Student: The target is large ribosomal subunit protein uL22, from bacteria: MQATAILKYIHLSPQKGRLVADQIRGLPVAQALEVLQFSGKKAAGPLRKAVESAIANAEHNEGADVDELRIASVCVDHGPTTKRWRARAKGRVARIKKRTSHITVTVSDVEKASSKKAETGKDKQENK

The starting nanobody, numbered sequentially along the chain, is: EVQLVESGGGLVQAGGSLRLSCVASGIIDDTHTLAWYRQPPGNERDWVATIFRKFTLYADSVKGRFTVSRDNAKNTLYLQMNSLEPEDTATYYCWDWDRRIWGQGTLVTVSS

All structures and binding effects here are computed, not measured.

Evaluate arginine in place of the nanobody's Thr33 with tyrosine in place of Arg100: better binder, worse, or equivalent?

Tutor: Far worse, by prediction. Thr33, in CDR1, hydrogen-bonds to target Arg48 and Glu52, while Arg100 in CDR3 only grazes the target. The candidate has no reliable placement. A long, positive side chain may be unwelcome beside Arg48, though either change could be responsible.

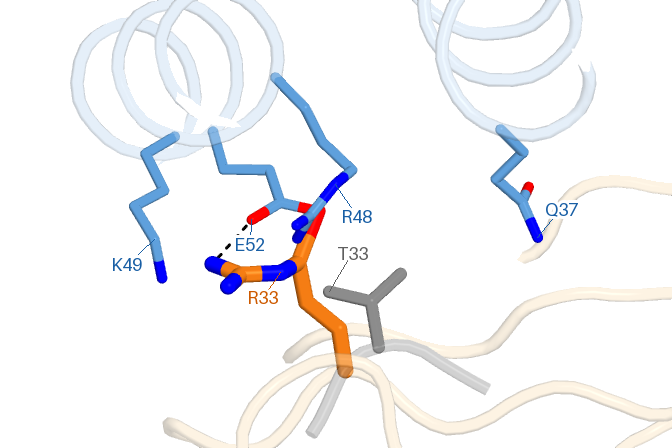
Arginine replacing Thr33 near target Arg48 and Glu52, with the old side chain gray, the new orange and target residues blue. Each close-up shows one of several predicted models, with close polar atoms joined by dashes; some don't hold up in repeat predictions, and the text doesn't count them.

Student: Do asparagine in place of Thr33 and leucine in place of Phe52 leave binding intact?

Tutor: No, predicted binding is badly impaired. Phe52, in CDR2, rests against target Glu52 and Ile55. Leucine offers less surface and asparagine rearranges the hydrogen-bonding groups, but without a dependable pose these remain guesses.

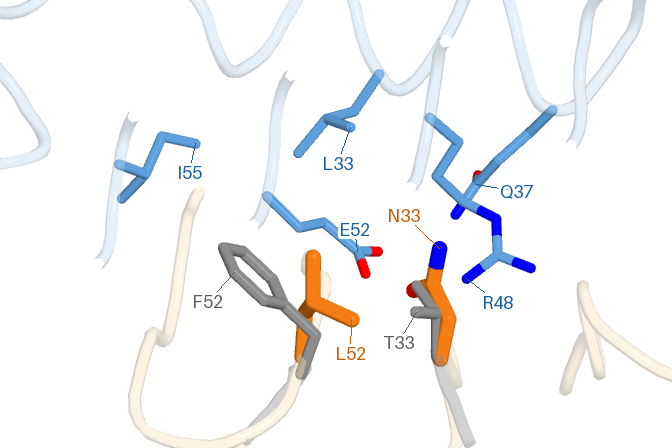
Asn33 and Leu52, laid onto the earlier pose, near target Arg48, Glu52 and Ile55.

Student: Do tryptophan in place of Thr50 and tyrosine in place of Phe52 hurt binding?

Tutor: Yes, they are expected to hurt, and the pose becomes uncertain. Thr50, in CDR2, makes no steady contact. Tryptophan may crowd that spot, or tyrosine's hydroxyl may sit poorly near target Ile55.

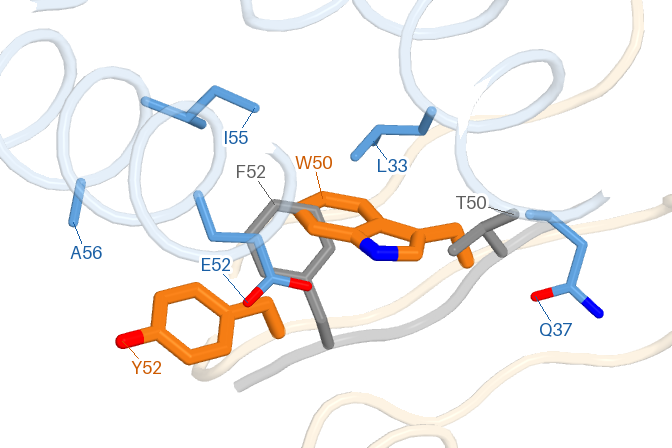
Trp50 and Tyr52 near target Leu33, Glu52 and Ile55.

Student: Is the candidate with valine in place of Ala35 and isoleucine in place of Thr50 worse than the incumbent?

Tutor: No, they're computed to be comparable. Neither original residue steadily touches the target. Ile50 now meets target Leu33 and Val35 brushes Gln37, but the nanobody's Trp47 and Phe55 lose contact with Glu34 and Ile55 respectively, perhaps cancelling the gain. The starting design stays.

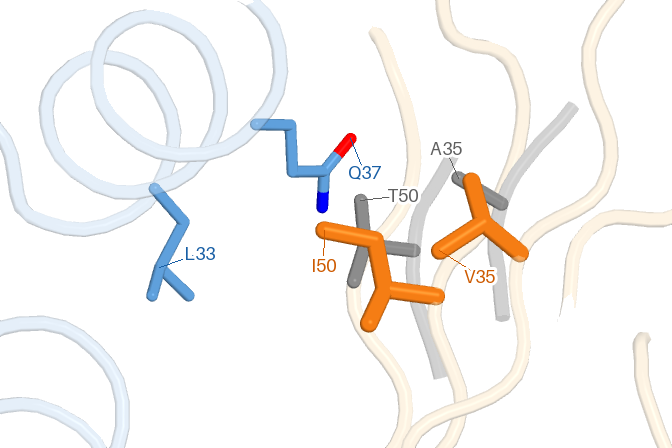
Val35 and Ile50 near target Leu33 and Gln37.

Student: How would you rate proline in place of Thr50 with arginine in place of Lys54?

Tutor: As a far worse predicted binder, with no trustworthy pose. Lys54, in CDR2, forms a salt bridge with target Glu59. Arginine keeps the charge, so proline distorting the backbone is a plausible, unproven cause.

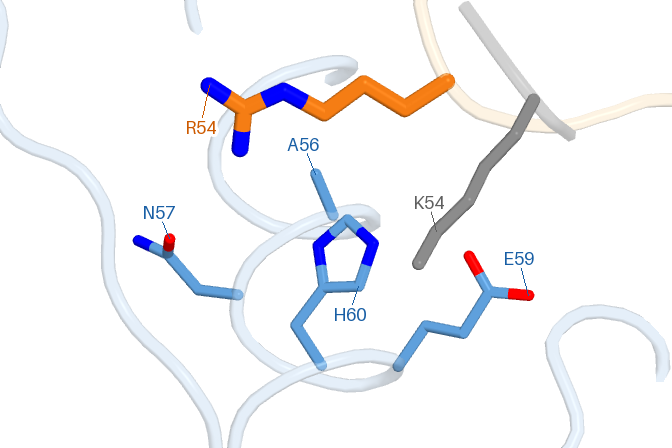
Arginine replacing Lys54 near target Glu59 and His60.

Student: Does binding survive phenylalanine in place of Leu57 and leucine in place of Trp95?

Tutor: Yes, and it is predicted to improve, making this the incumbent. In CDR2, Leu57 touches target Ala30 and Val66; the larger ring adds Val29 and Ile55, which should bury more hydrophobic surface. In CDR3, position 95 moves from target Gln37 to Phe38, and Trp97 gains Leu33, although framework Tyr37 loses its hydrogen bond to Gln37. The changes share the credit.

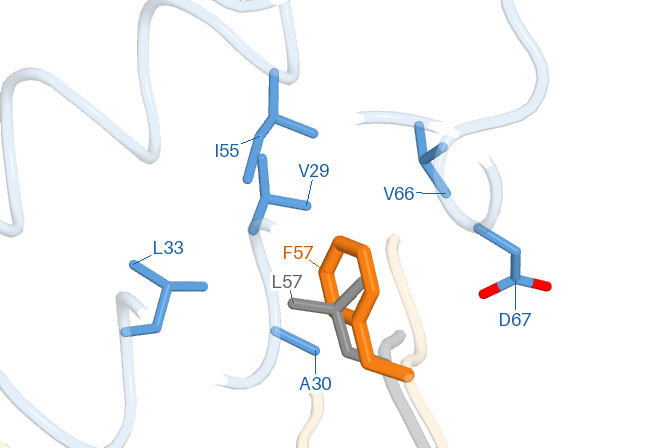
Phenylalanine replacing Leu57 near target Val29, Ala30, Ile55 and Val66.

Student: Is there any harm in tyrosine in place of Phe52 with histidine in place of Arg100?

Tutor: Yes, severe harm in the model, which finds no convincing pose. Arg100 only skims target Gln37, while Phe52 lies on Glu52 and Ile55. Tyr52 has now appeared in two weaker candidates, casting suspicion on its hydroxyl, though never alone.

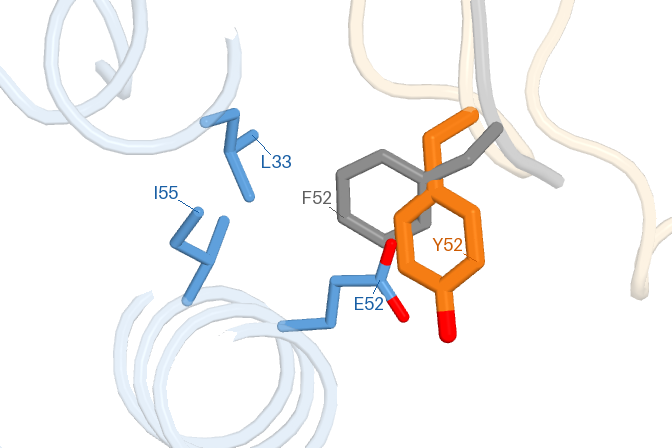
Tyrosine replacing Phe52 near target Leu33, Glu52 and Ile55.

Student: Do asparagine in place of Thr33 and serine in place of Phe55 fall short of the incumbent?

Tutor: Yes, far short by prediction, with the placement unresolved. Phe55, in CDR2, covers target Ala56, Glu59 and Val66, which little serine probably cannot. Thr33's hydrogen bonds to Arg48 and Glu52 may also suffer.

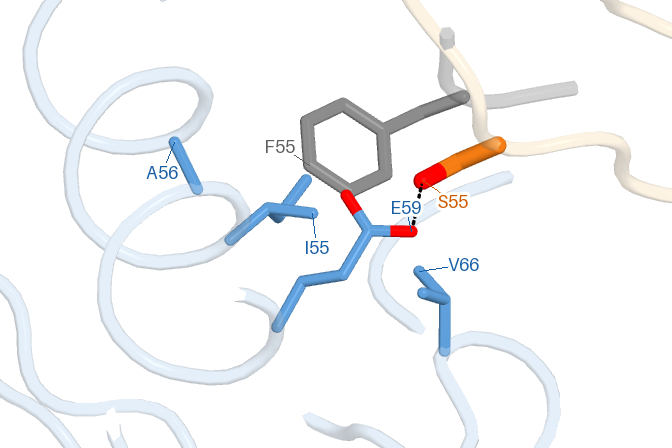
Serine replacing Phe55 near target Ala56, Glu59 and Val66.

Student: Evaluate isoleucine in place of Phe52 with leucine in place of Trp97.

Tutor: A much poorer binder is predicted, lacking a settled pose. Trp97 spans target Leu33, Glu34, Gln37 and Arg48. Both changes swap broad rings for smaller, branched side chains, likely leaving the target's helices less covered.

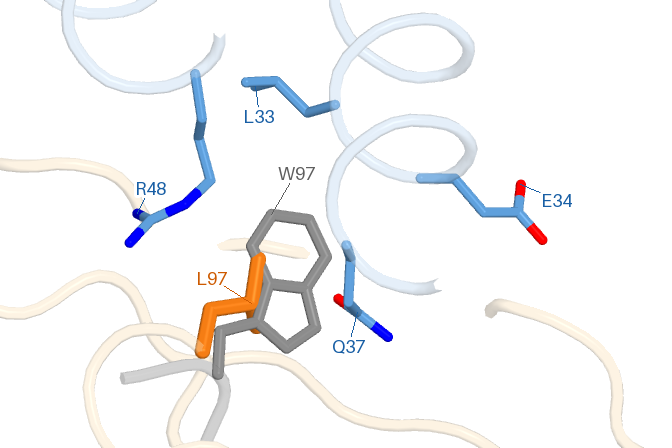
Leucine replacing Trp97 near target Leu33, Glu34, Gln37 and Arg48.

Student: Does binding hold up with tryptophan in place of Phe52 and serine in place of Leu95?

Tutor: Yes, computed binding improves, and this becomes the incumbent. Trp52 keeps target Glu52 and Ile55, while Ser95 gives up Phe38. The nanobody's Phe57, Tyr58 and Lys63 all engage target Asp67, through packing, a backbone hydrogen bond and a salt bridge respectively. Some contacts go, including Thr33's bond to Glu52. The gain may come from this reseating, which neither change alone can claim.

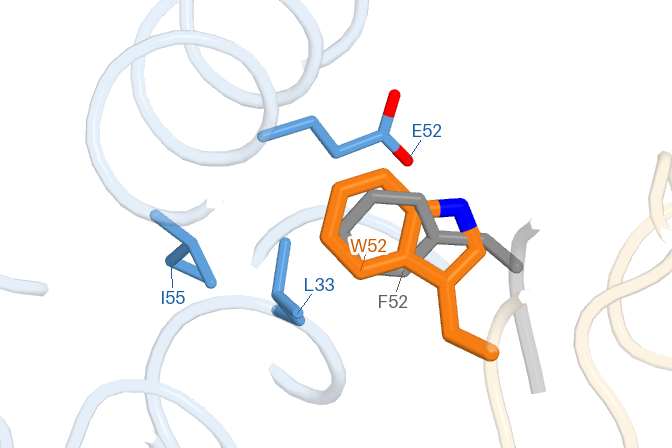
Tryptophan replacing Phe52 near target Leu33, Glu52 and Ile55.

Student: Do threonine in place of Phe55 and isoleucine in place of Phe57 hurt?

Tutor: No, predicted binding is essentially unchanged, though the pose shifts. Thr55 hydrogen-bonds to target Glu59 instead of packing on it, and Ile57 touches just Ala30 and Leu33. The nanobody's Lys54 loses its salt bridge, but Thr33 regains Glu52. These trades seem to balance, and the incumbent stays.

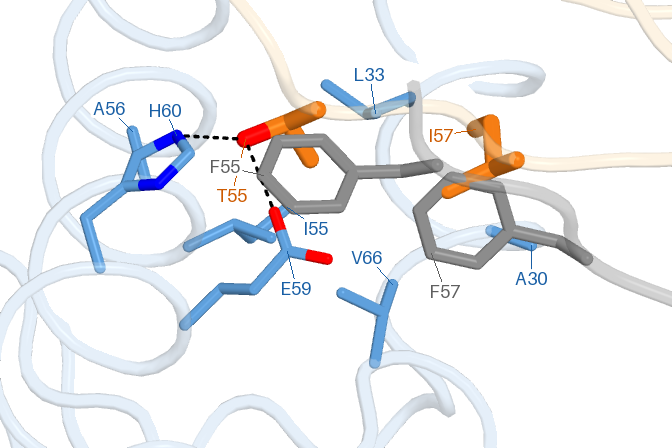
Thr55 and Ile57 near target Ala30, Leu33 and Glu59.

Student: Is a candidate with tyrosine in place of both Thr56 and Phe57 worse than the incumbent?

Tutor: Yes, it is modelled as far worse, with no clear pose. Thr56 only brushes target Val66 and Asp67, so a ring may crowd it. Alternatively, a hydroxyl at 57 may suit the hydrophobic Val29, Ala30 and Val66 poorly.

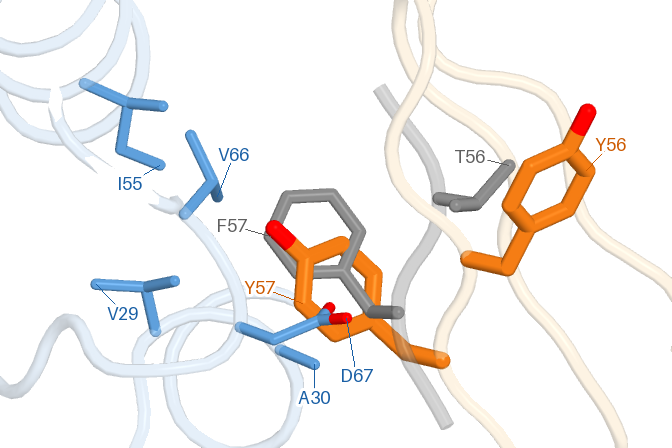
Tyr56 and Tyr57 near target Val29, Ala30, Val66 and Asp67.

Student: Better, worse or equivalent: tryptophan in place of Phe57 with lysine in place of Tyr58?

Tutor: Equivalent, by prediction, so neither is kept. Trp57 drops target Asp67, adds Leu33 and Ile55, and hydrogen-bonds to Val66's backbone; the contacts don't explain why that brings no gain. Lys58 retains the bond to Asp67, which uses the nanobody's backbone.

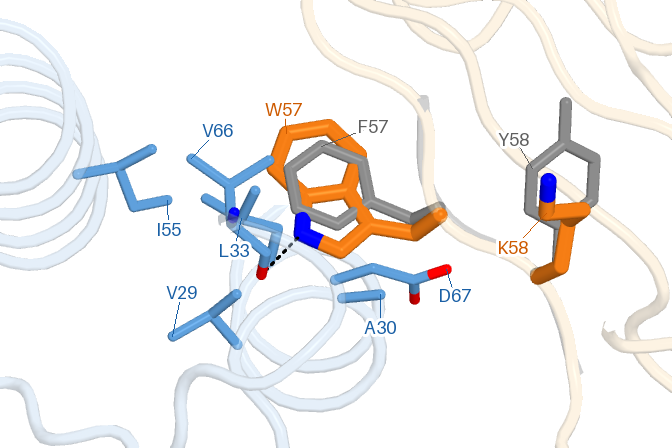
Trp57 and Lys58 near target Leu33, Ile55, Val66 and Asp67.

Student: Do phenylalanine in place of Trp52 and isoleucine in place of Phe57 preserve binding?

Tutor: No, they are expected to impair it. Phe52 keeps target Glu52 and Ile55 and adds Leu33, but Ile57 gives up Val29, Val66 and Asp67, and the nanobody's Tyr58 loses Asp67 too. Ile57 was tolerated alongside Trp52 and Thr55, so its effect seems to depend on its neighbors.

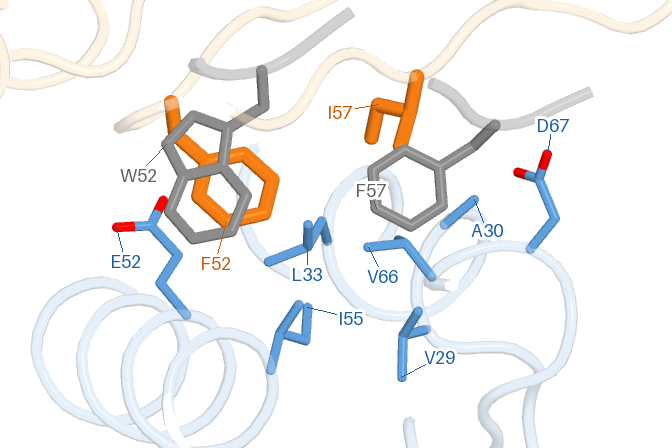
Phe52 and Ile57 near target Ala30, Leu33, Ile55 and Val66.

Student: Does binding suffer with tyrosine in place of Phe55 and serine in place of Asp98?

Tutor: No, the pair is predicted to help and gives a new incumbent. Tyr55 keeps target Glu59 and Val66 and adds Ile55, a mixed surface that may suit a polar-tipped ring. Position 98 merely grazes Gln37 before and after. Nearby, the nanobody's Arg100 gains a hydrogen bond to target Ser39's backbone, while Trp97 loses one to Gln37. Either change could be responsible.

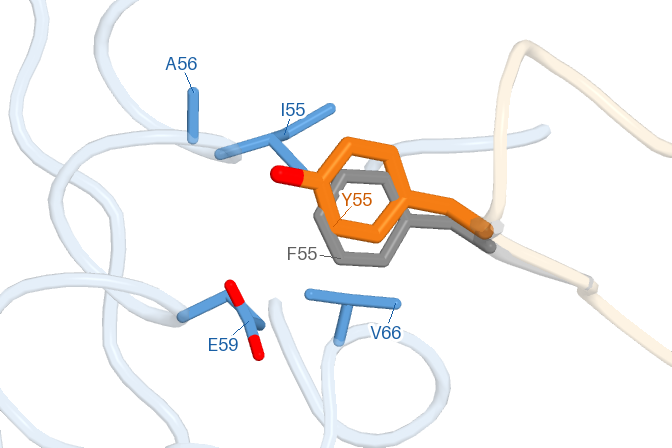
Tyrosine replacing Phe55 near target Ile55, Glu59 and Val66.

Student: Are histidine in place of Thr56 and asparagine in place of Tyr58 worse than the incumbent?

Tutor: Yes, worse in the model, so both are dropped. His56 skims target Val66 and Asp67 as threonine does, and Asn58 adds a second hydrogen bond to Asp67. The contacts don't account for the decline.

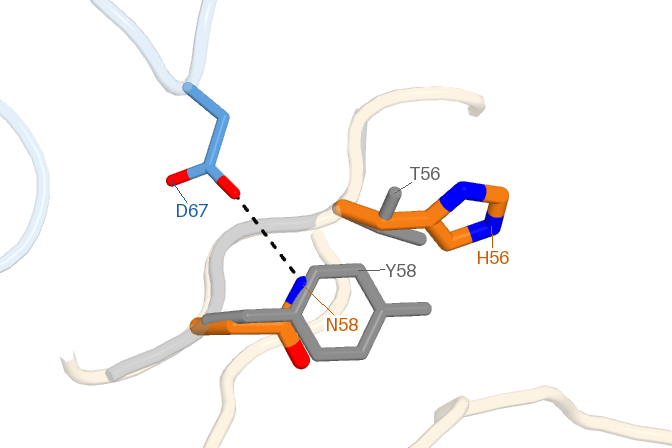
His56 and Asn58 near target Asp67.

Student: Which design comes out best?

Tutor: The one carrying Trp52, Tyr55, Phe57, Ser95 and Ser98, predicted to bind far better than the start, with a confidently modelled interface: EVQLVESGGGLVQAGGSLRLSCVASGIIDDTHTLAWYRQPPGNERDWVATIWRKYTFYADSVKGRFTVSRDNAKNTLYLQMNSLEPEDTATYYCSDWSRRIWGQGTLVTVSS

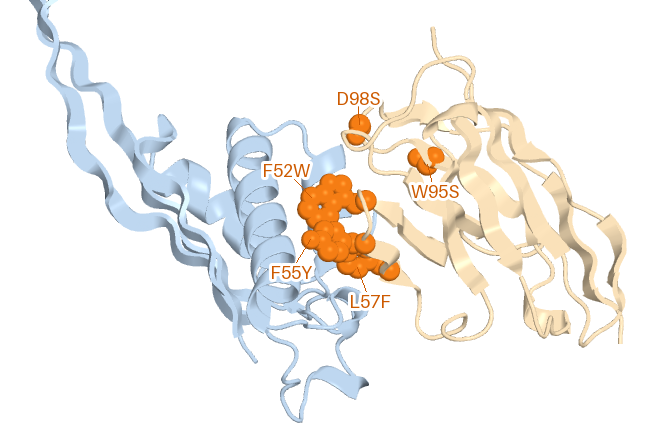
The final complex, target pale blue and nanobody pale orange, with changed side chains as orange spheres.

Student: What does this target want from a binder?

Tutor: The predictions favor aromatic side chains laid across its helices. In CDR2, Trp52 covers target Glu52 and Ile55; Tyr55 covers Ile55, Glu59 and Val66; and Phe57, where tryptophan also seems tolerated, covers Val29, Ala30, Val66 and Asp67. In CDR3, Trp97 spans target Leu33, Glu34, Gln37 and Phe38, while framework Trp47 meets Ala30.

Polar contacts surround these: the nanobody's Lys54 pairs with target Glu59, Tyr37 with Glu34, Tyr58's backbone with Asp67, and Arg100 with the backbone of Gln37 and Ser39. Small serines suffice at 95 and 98.

The predictions disfavor replacing the nanobody's Thr33, Thr56 or Arg100, and placing tryptophan or proline at 50, leucine, isoleucine or tyrosine at 52, serine at 55, tyrosine at 57 or leucine at 97. All these come from paired changes, so each warning is tentative.